Mutations in a helical minibinder against a Caulobacter polyketide cyclase

Target, a polyketide cyclase from Caulobacter (possibly one domain of the protein): MIFETEIDIAAPPIKVWRALTDFAAYPKWHPFRTVKGELALGQKVKMLVKATPDRRRKDSGRITQLVPGEAITFTTGNPMLKHTECYTLTPSRRGVLVRHRTEMTGPAEFLFRFAKPFVANMRMASEVTDKALDRYLTTNAPPLSGARKRPRTRI

Starting binder, 66 residues in two helices: EEEEEEEEEEEEKKLNRIYRFLHLVSKAIALIDAIATGGDSEELLKEFLESLKEYLKYEKEIEKKQ

Structure prediction before any mutation:
Amino acid sequence: MIFETEIDIAAPPIKVWRALTDFAAYPKWHPFRTVKGELALGQKVKMLVKATPDRRRKDSGRITQLVPGEAITFTTGNPMLKHTECYTLTPSRRGVLVRHRTEMTGPAEFLFRFAKPFVANMRMASEVTDKALDRYLTTNAPPLSGARKRPRTRI
Amino acid sequence: EEEEEEEEEEEEKKLNRIYRFLHLVSKAIALIDAIATGGDSEELLKEFLESLKEYLKYEKEIEKKQ
Repeated sequence: MIFETEIDIAAPPIKVWRALTDFAAYPKWHPFRTVKGELALGQKVKMLVKATPDRRRKDSGRITQLVPGEAITFTTGNPMLKHTECYTLTPSRRGVLVRHRTEMTGPAEFLFRFAKPFVANMRMASEVTDKALDRYLTTNAPPLSGARKRPRTRI
Repeated sequence: EEEEEEEEEEEEKKLNRIYRFLHLVSKAIALIDAIATGGDSEELLKEFLESLKEYLKYEKEIEKKQ
């Protein structure tokens, strides 16, 4: 399955990028996952699910795309069931448009036939994550009192 | 104000449903990885089947409370 969600976050681009890449801060905002590891292309990272800790679980993945300030992609699993999450940042009038692309592909997808709302559940998880990121960046930050942001030169 | 509280409660219920689902997905990935690498998969299979049973019970309960 492949789908994309998006959210327009009224925050400075550097803060949005930092929230996505400061893995130590993930427990503060990400509803489902923590990430441990270094921020580097090809880096192996631990991506743990928060809801029910399982000491026997090995949730390892890799950063398979890293374009500073623009994109980060996490890939977990194996060729039989591959899970990819890609965040892409595009400047918007009010801040940053975050596109969150989710791919879960492979022959082993059939294992989830018994969970009929599989696609709906995965999409809902992405939407909740996007909203949590937005709340993290806009609720506890001081208002952008200037509503003035430096235009990024690349735009 | 009351609408915001109701939305938060509904979102919390969605969150719990998603947590259970993601736990099942994570167990499946671990099992598939062990099989693909020729590792010991017996315990991971038991864990996946247990997680699947718990997930199916939860989904049936949600459907009944609809």

The site on the target combines helix, strand and loop. Its helical part is largely hydrophobic, with A108, L111, F112, P117, F118, M122, M124, A125 and V128 alongside the polar N121 and K131. The strands contribute K50, A51, T52, R57 and M104, and the loops add F32, P53, N78, M80, L81, F114 and A115. All structures here are computed models, and every binding outcome is a prediction drawn from them, not a measurement.

The first design puts F21P into the binder's first helix and is predicted to be deleterious. Neither it nor the starting binder settles into a reliable position on the target, so there are no contacts to compare. Proline lacks a backbone NH and disrupts the middle of a helix, which may account for the result. The starting sequence stays the best design so far.

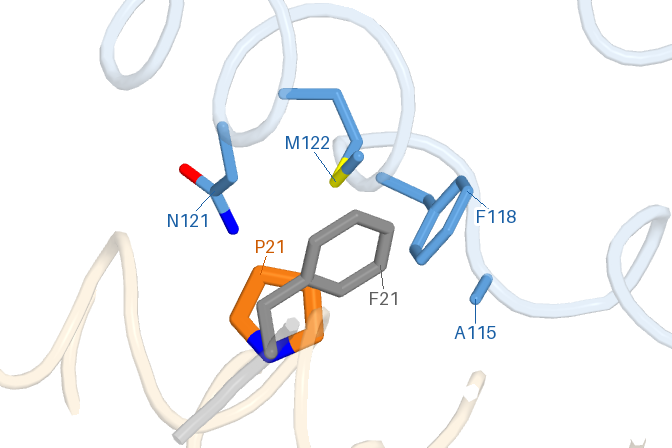
F21P beside target A115, F118, N121 and M122, with the old side chain in gray, the new one in orange and target residues in blue. In every panel, a dashed line is a polar contact in that particular model; some don't hold up in repeat predictions, and the text doesn't count them.

E11T/K27Y/A28V, all in the first helix, is predicted to be neutral. The mutations remove an acid and a base and add some hydrophobic bulk, but the binder's placement remains uncertain. With no dependable interface, this says little about any one position, and the mutations are dropped.

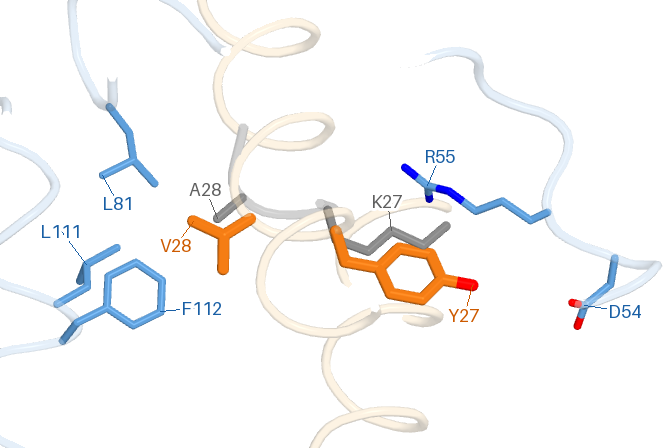
K27Y and A28V with target D54, R55, L81, L111 and F112.

Next comes S26P/I32L/D33N, which is predicted to be deleterious. Again the model gives no trustworthy placement. A proline within the first helix is a plausible cause, although its effect cannot be separated from those of the two milder substitutions.

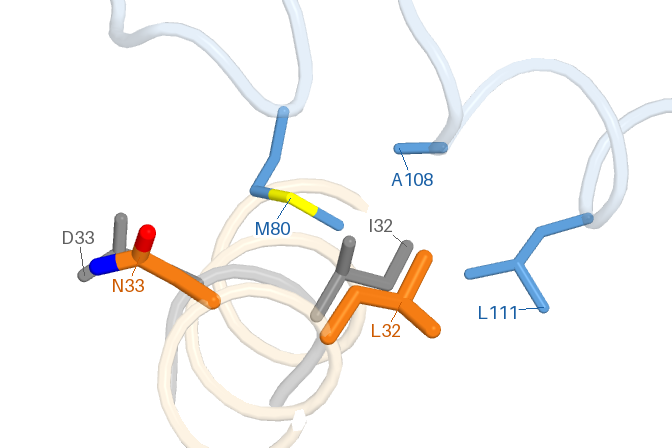
I32L and D33N with target M80, A108 and L111, the old binder laid onto the new pose.

Reversing a charge in the second helix with E43R is predicted to be neutral. Glutamate and arginine both sit comfortably in helices, and neither gives this binder a defined place on the target. The starting sequence is retained.

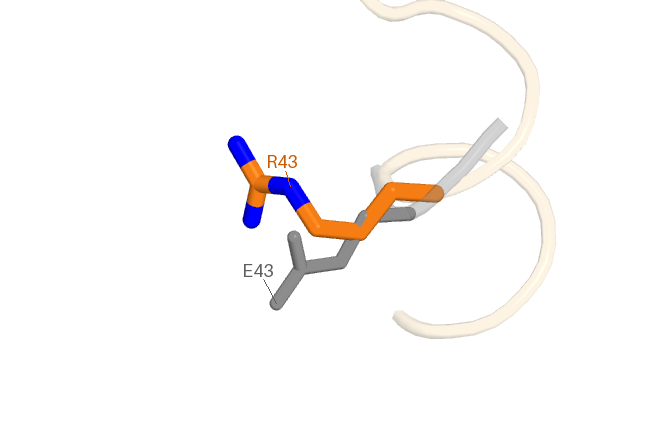
E43R, with the old binder laid onto the new pose and no target residue near enough to draw.

L31F, toward the end of the first helix, is predicted to be beneficial. The binder now takes up a well-defined position, with F31 resting against target L111. The broad aromatic ring probably covers this hydrophobic spot more fully than leucine can, helping to anchor the helix. This becomes the best design so far, and L31F is carried forward.

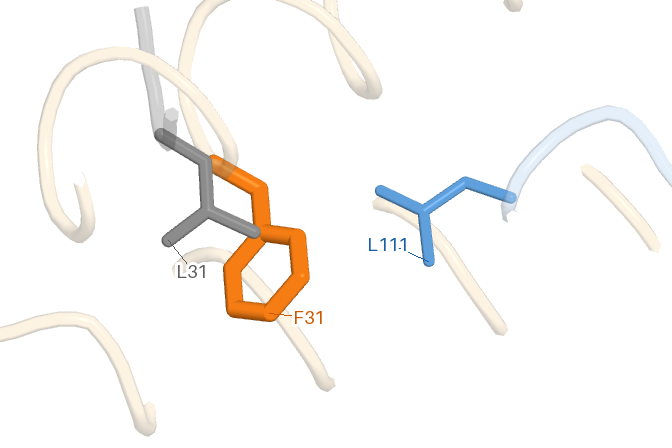
L31F next to target L111.

On that background, F21Y is predicted to be deleterious. Binder F21 lies against target F118, N121 and M122, whereas with tyrosine the complex loses its defined arrangement. The only chemical difference is a hydroxyl at the ring's tip, which suggests there is little room for extra length here, or no partner for a polar group that far out. Phenylalanine stays.

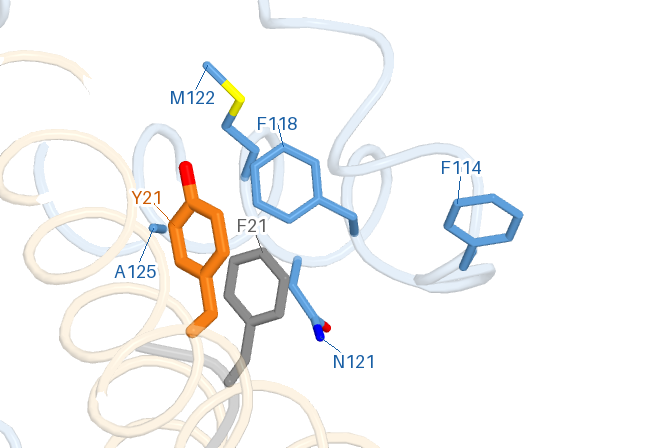
F21Y among target F114, F118, N121, M122 and A125.

H23Y is predicted to be deleterious. In the first helix, H23 touches target T52 and hydrogen-bonds to it, while tyrosine instead leans on A51 without that bond. Elsewhere, salt bridges from binder K27 to target D54 and from binder E47 to target R56 disappear, as does the contact of binder L44 with R56. The larger ring may disturb how the binder meets this polar stretch, so histidine is kept.

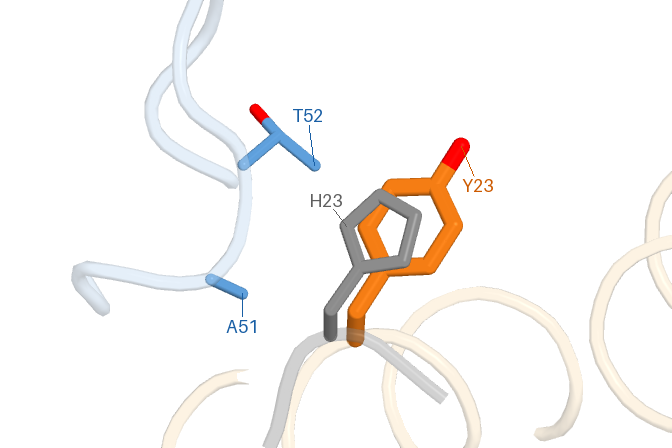
H23Y beside target A51 and T52.

Near the binder's N terminus, E4D is predicted to be neutral. E4 only grazes target R150, and the shorter aspartate has no consistent partner. Binder A36 picks up a contact with target M80, with no evident benefit. Position 4 seems peripheral, and the L31F binder remains the best design so far.

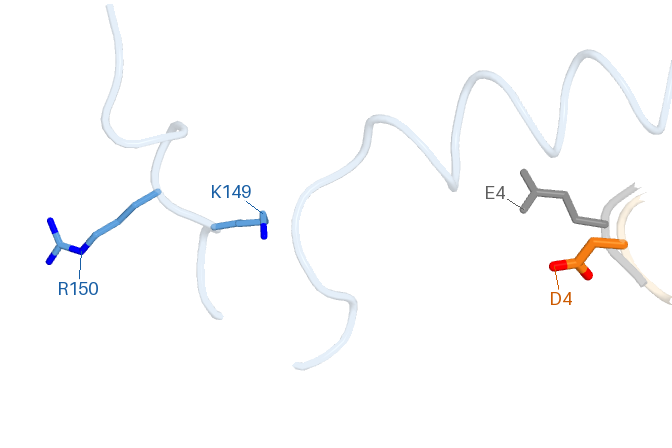
E4D near target K149 and R150.

The combination R17I/A28H/E43W is predicted to be strongly deleterious, and the binder no longer has a reliable placement. Beforehand, R17 has no regular target partner, E43 just brushes target R56, and A28 sits against target F112. Forcing a larger, polar histidine into that close hydrophobic contact is a reasonable suspect, but the other two mutations may contribute. None is kept.

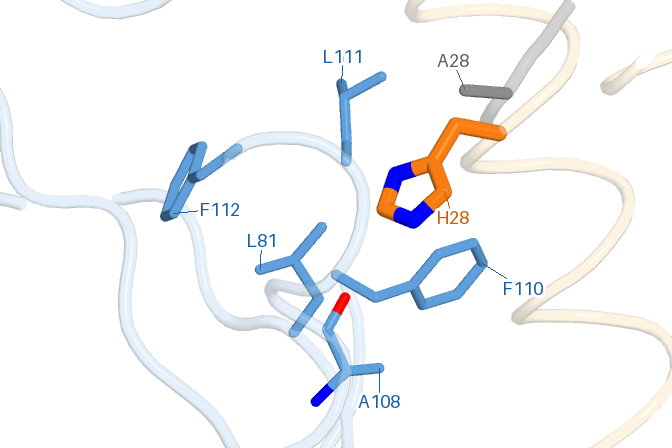
A28H with target L81, A108, F110, L111 and F112.

F21S is predicted to be beneficial. Where phenylalanine lies across target F118, N121 and M122, serine keeps the F118 contact and hydrogen-bonds to N121, and the binder shifts on the target. Binder R17 now also hydrogen-bonds to N121 and lies along M124, while binder Y19 moves from target A51 to K50. Salt bridges from binder E11 to target R135 and from binder K27 to target D54 are given up.

A small polar side chain apparently lets the helix seat better around N121, consistent with the poor showing of the longer tyrosine. Proline is also compact, but offers no hydroxyl and strains the helix. L31F/F21S is now the best design so far.

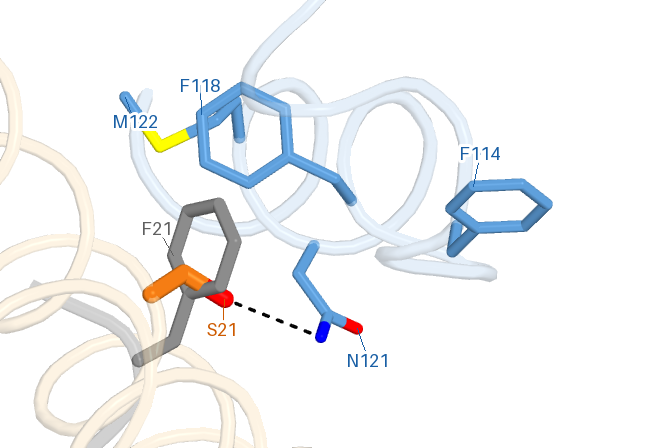
F21S among target F114, F118, N121 and M122.

One helical turn along, L24N is predicted to be strongly deleterious. L24 lies against the ring of target F112, and with asparagine the model can no longer place the binder with confidence. The amide is poorly suited to burial against an aromatic ring and is less favorable in a helix, either of which could explain the loss. Leucine is retained.

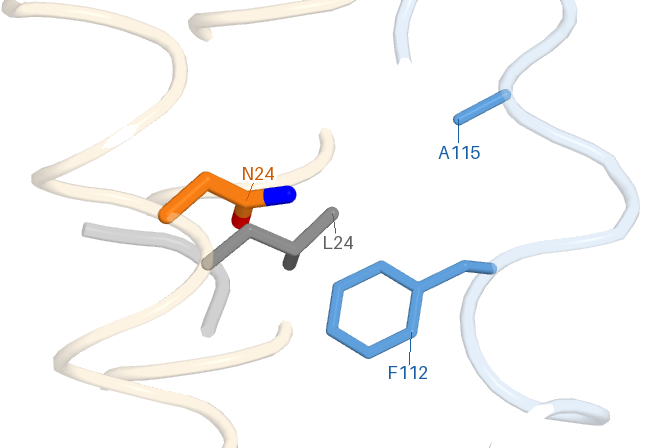
L24N beside target F112 and A115.

I18L, which changes only the branching of a side chain in the first helix, is predicted to be strongly deleterious. I18 nestles among target F32, M124 and A125. Leucine keeps these neighbors and also reaches N121 and V128. Elsewhere, binder V25 gains target M122 and binder I29 gains G77, and binder K14 moves away from the like-charged K131. Against that, binder R17 leaves M124 and binder S26 loses its hydrogen bond to target R57.

The contacts do not readily explain so large a penalty. Isoleucine's shape may simply seat the helix better, and touching more residues need not mean a better fit. I18 stays.

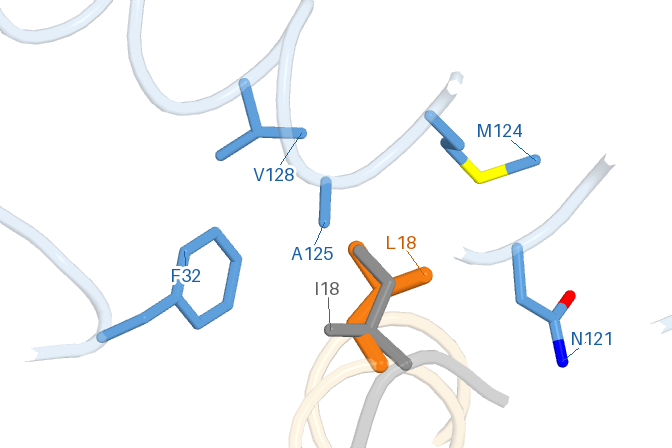
I18L among target F32, N121, M124, A125 and V128.

For R20A/H23Q/Y55F, the effect is predicted to be strongly deleterious. Position 20 has no lasting target contact either way, and glutamine at 23 rests on target A51 where histidine only skims A51 and T52. In the second helix, Y55 touches target A115 and hydrogen-bonds to N121 and to the backbone of A115 and F118. Phenylalanine lies against A115, P117 and F118 but makes none of those bonds.

Binder R17 also loses its hold on N121 and M124, and new contacts from binder Y19, L22 and L24 do not compensate. Removal of the tyrosine hydroxyl is the likeliest cause, though Y55F is not tested alone. The design is set aside.

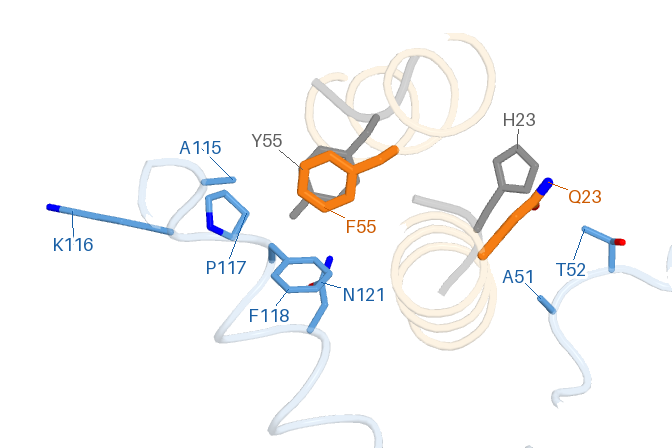
Y55F and H23Q with target A51, T52, A115, P117, F118 and N121.

R17I/H23P/I29F is predicted to be strongly deleterious. Isoleucine at 17 keeps the contact with target M124 but cannot hydrogen-bond to N121. Proline at 23 scarcely reaches target A51, and position 29 trades target R57 for L81 and M104. The binder shifts, gaining among other contacts a salt bridge from its E7 to target K131, while its Y19 leaves T52 and its S21 leaves F118. A mid-helix proline and the missing bond to N121 are both plausible liabilities, and their shares cannot be separated. L31F/F21S remains the best design so far.

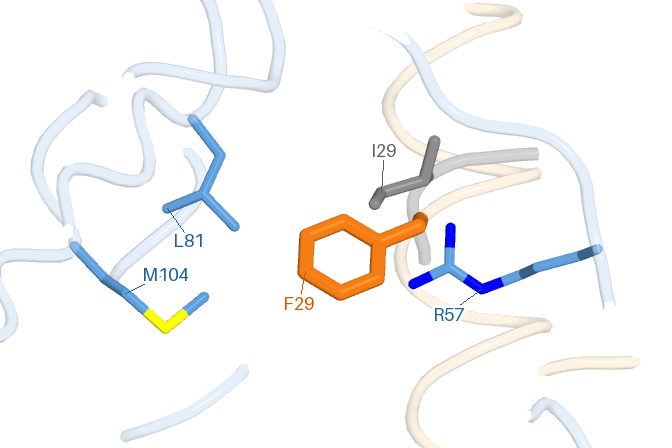
I29F with target R57, L81 and M104.

Back at position 21, S21W is predicted to be strongly deleterious. Tryptophan spreads over target A115, F118, N121 and M122, but serine's hydrogen bond to N121 is gone. The binder moves, its R17 releases N121 and M124, and its Y19 exchanges target K50 for A51 and a hydrogen bond to the backbone of P31. Taken with phenylalanine and tyrosine, this suggests that a ring here props the helix away from its preferred seat. Serine is kept.

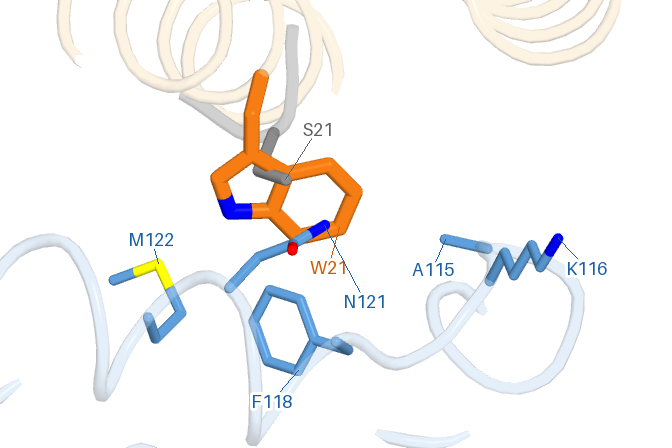
S21W among target A115, K116, F118, N121 and M122.

E12K/V25L/S26D, all in the first helix, is predicted to be beneficial. Position 12 stays out of steady contact with the target. Leucine at 25 keeps valine's contacts with target M104 and F118 while giving up F112. At 26, serine's hydrogen bond to target R57 becomes a salt bridge, and the aspartate also lies against R57 and A51. Binder S21 gains a contact with target M122.

Pairing an acid with R57 is an attractive explanation, and leucine is also a better helix former than valine, but no design isolates either effect. All three mutations are carried into the best design so far.

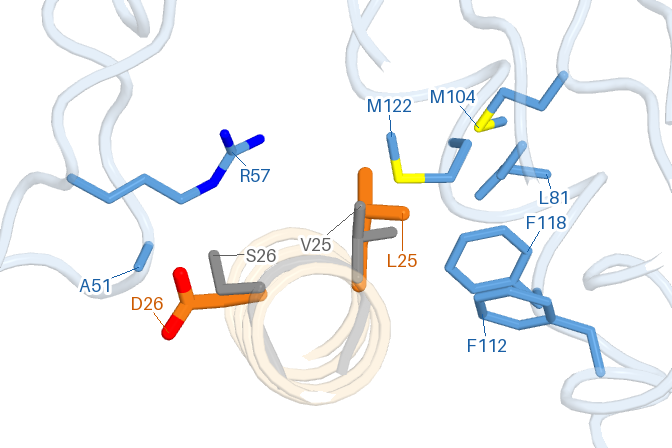
V25L and S26D with target A51, R57, M104, F112 and F118.

L22F is predicted to be neutral. L22 sits among target F32, A51 and M122, and phenylalanine keeps these and extends to A125, while binder L15 gains target F32. In exchange, binder H23 loses its backbone hydrogen bond with target A51, binder L25 leaves M104, and binder D26 leaves A51. The ring seems to be accommodated, with gains and losses roughly canceling, and leucine is retained.

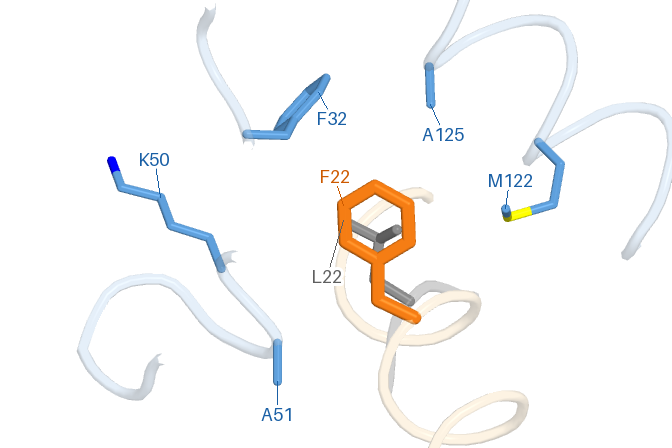
L22F among target F32, K50, A51, M122 and A125.

The best design overall carries E12K/F21S/V25L/S26D/L31F. It is predicted to be a large improvement on the starting binder, and its interface is modeled with confidence.

Final binder: EEEEEEEEEEEKKKLNRIYRSLHLLDKAIAFIDAIATGGDSEELLKEFLESLKEYLKYEKEIEKKQ

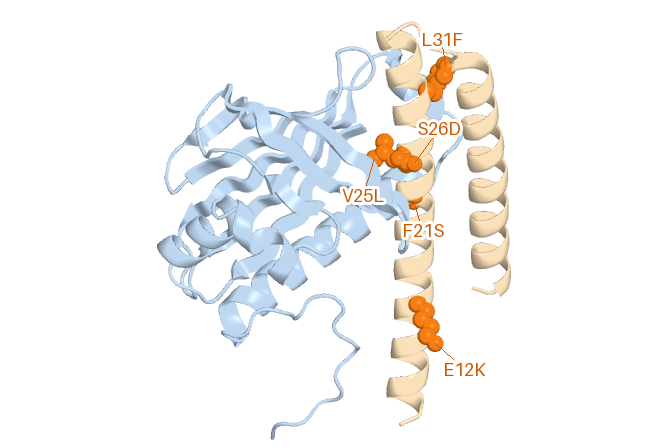
The whole final complex, with the target in pale blue, the binder in pale orange and side chains that differ from the start as orange spheres.

For this target, the predictions favor a continuous first helix that lays hydrophobic side chains along the site. Binder I18 and L22 cover the region around target F32, M122 and A125, with isoleucine strongly preferred to leucine at 18 and either leucine or phenylalanine accepted at 22. Binder Y19 spans target F32, K50, T52 and P53, and L25 meets M104 and F118. Leucine at 24 and alanine at 28 face target F112. An aromatic ring at 31 is favored against target L111, which binder I32 and F48 also contact.

The favored polar contacts center on target N121, which in the final model hydrogen-bonds with binder R17, S21, Y55 and E59. Position 21 does best with the small, polar serine, and the hydroxyl of Y55 appears worth preserving. Along the target's strands, histidine at 23 is preferred to tyrosine, and aspartate at 26 complements R57, although its benefit is seen only alongside other mutations. The predictions argue against proline within the first helix, bulky rings at 21, polar side chains facing F112, and giving up hydrogen bonds around N121 for a wider spread of contacts.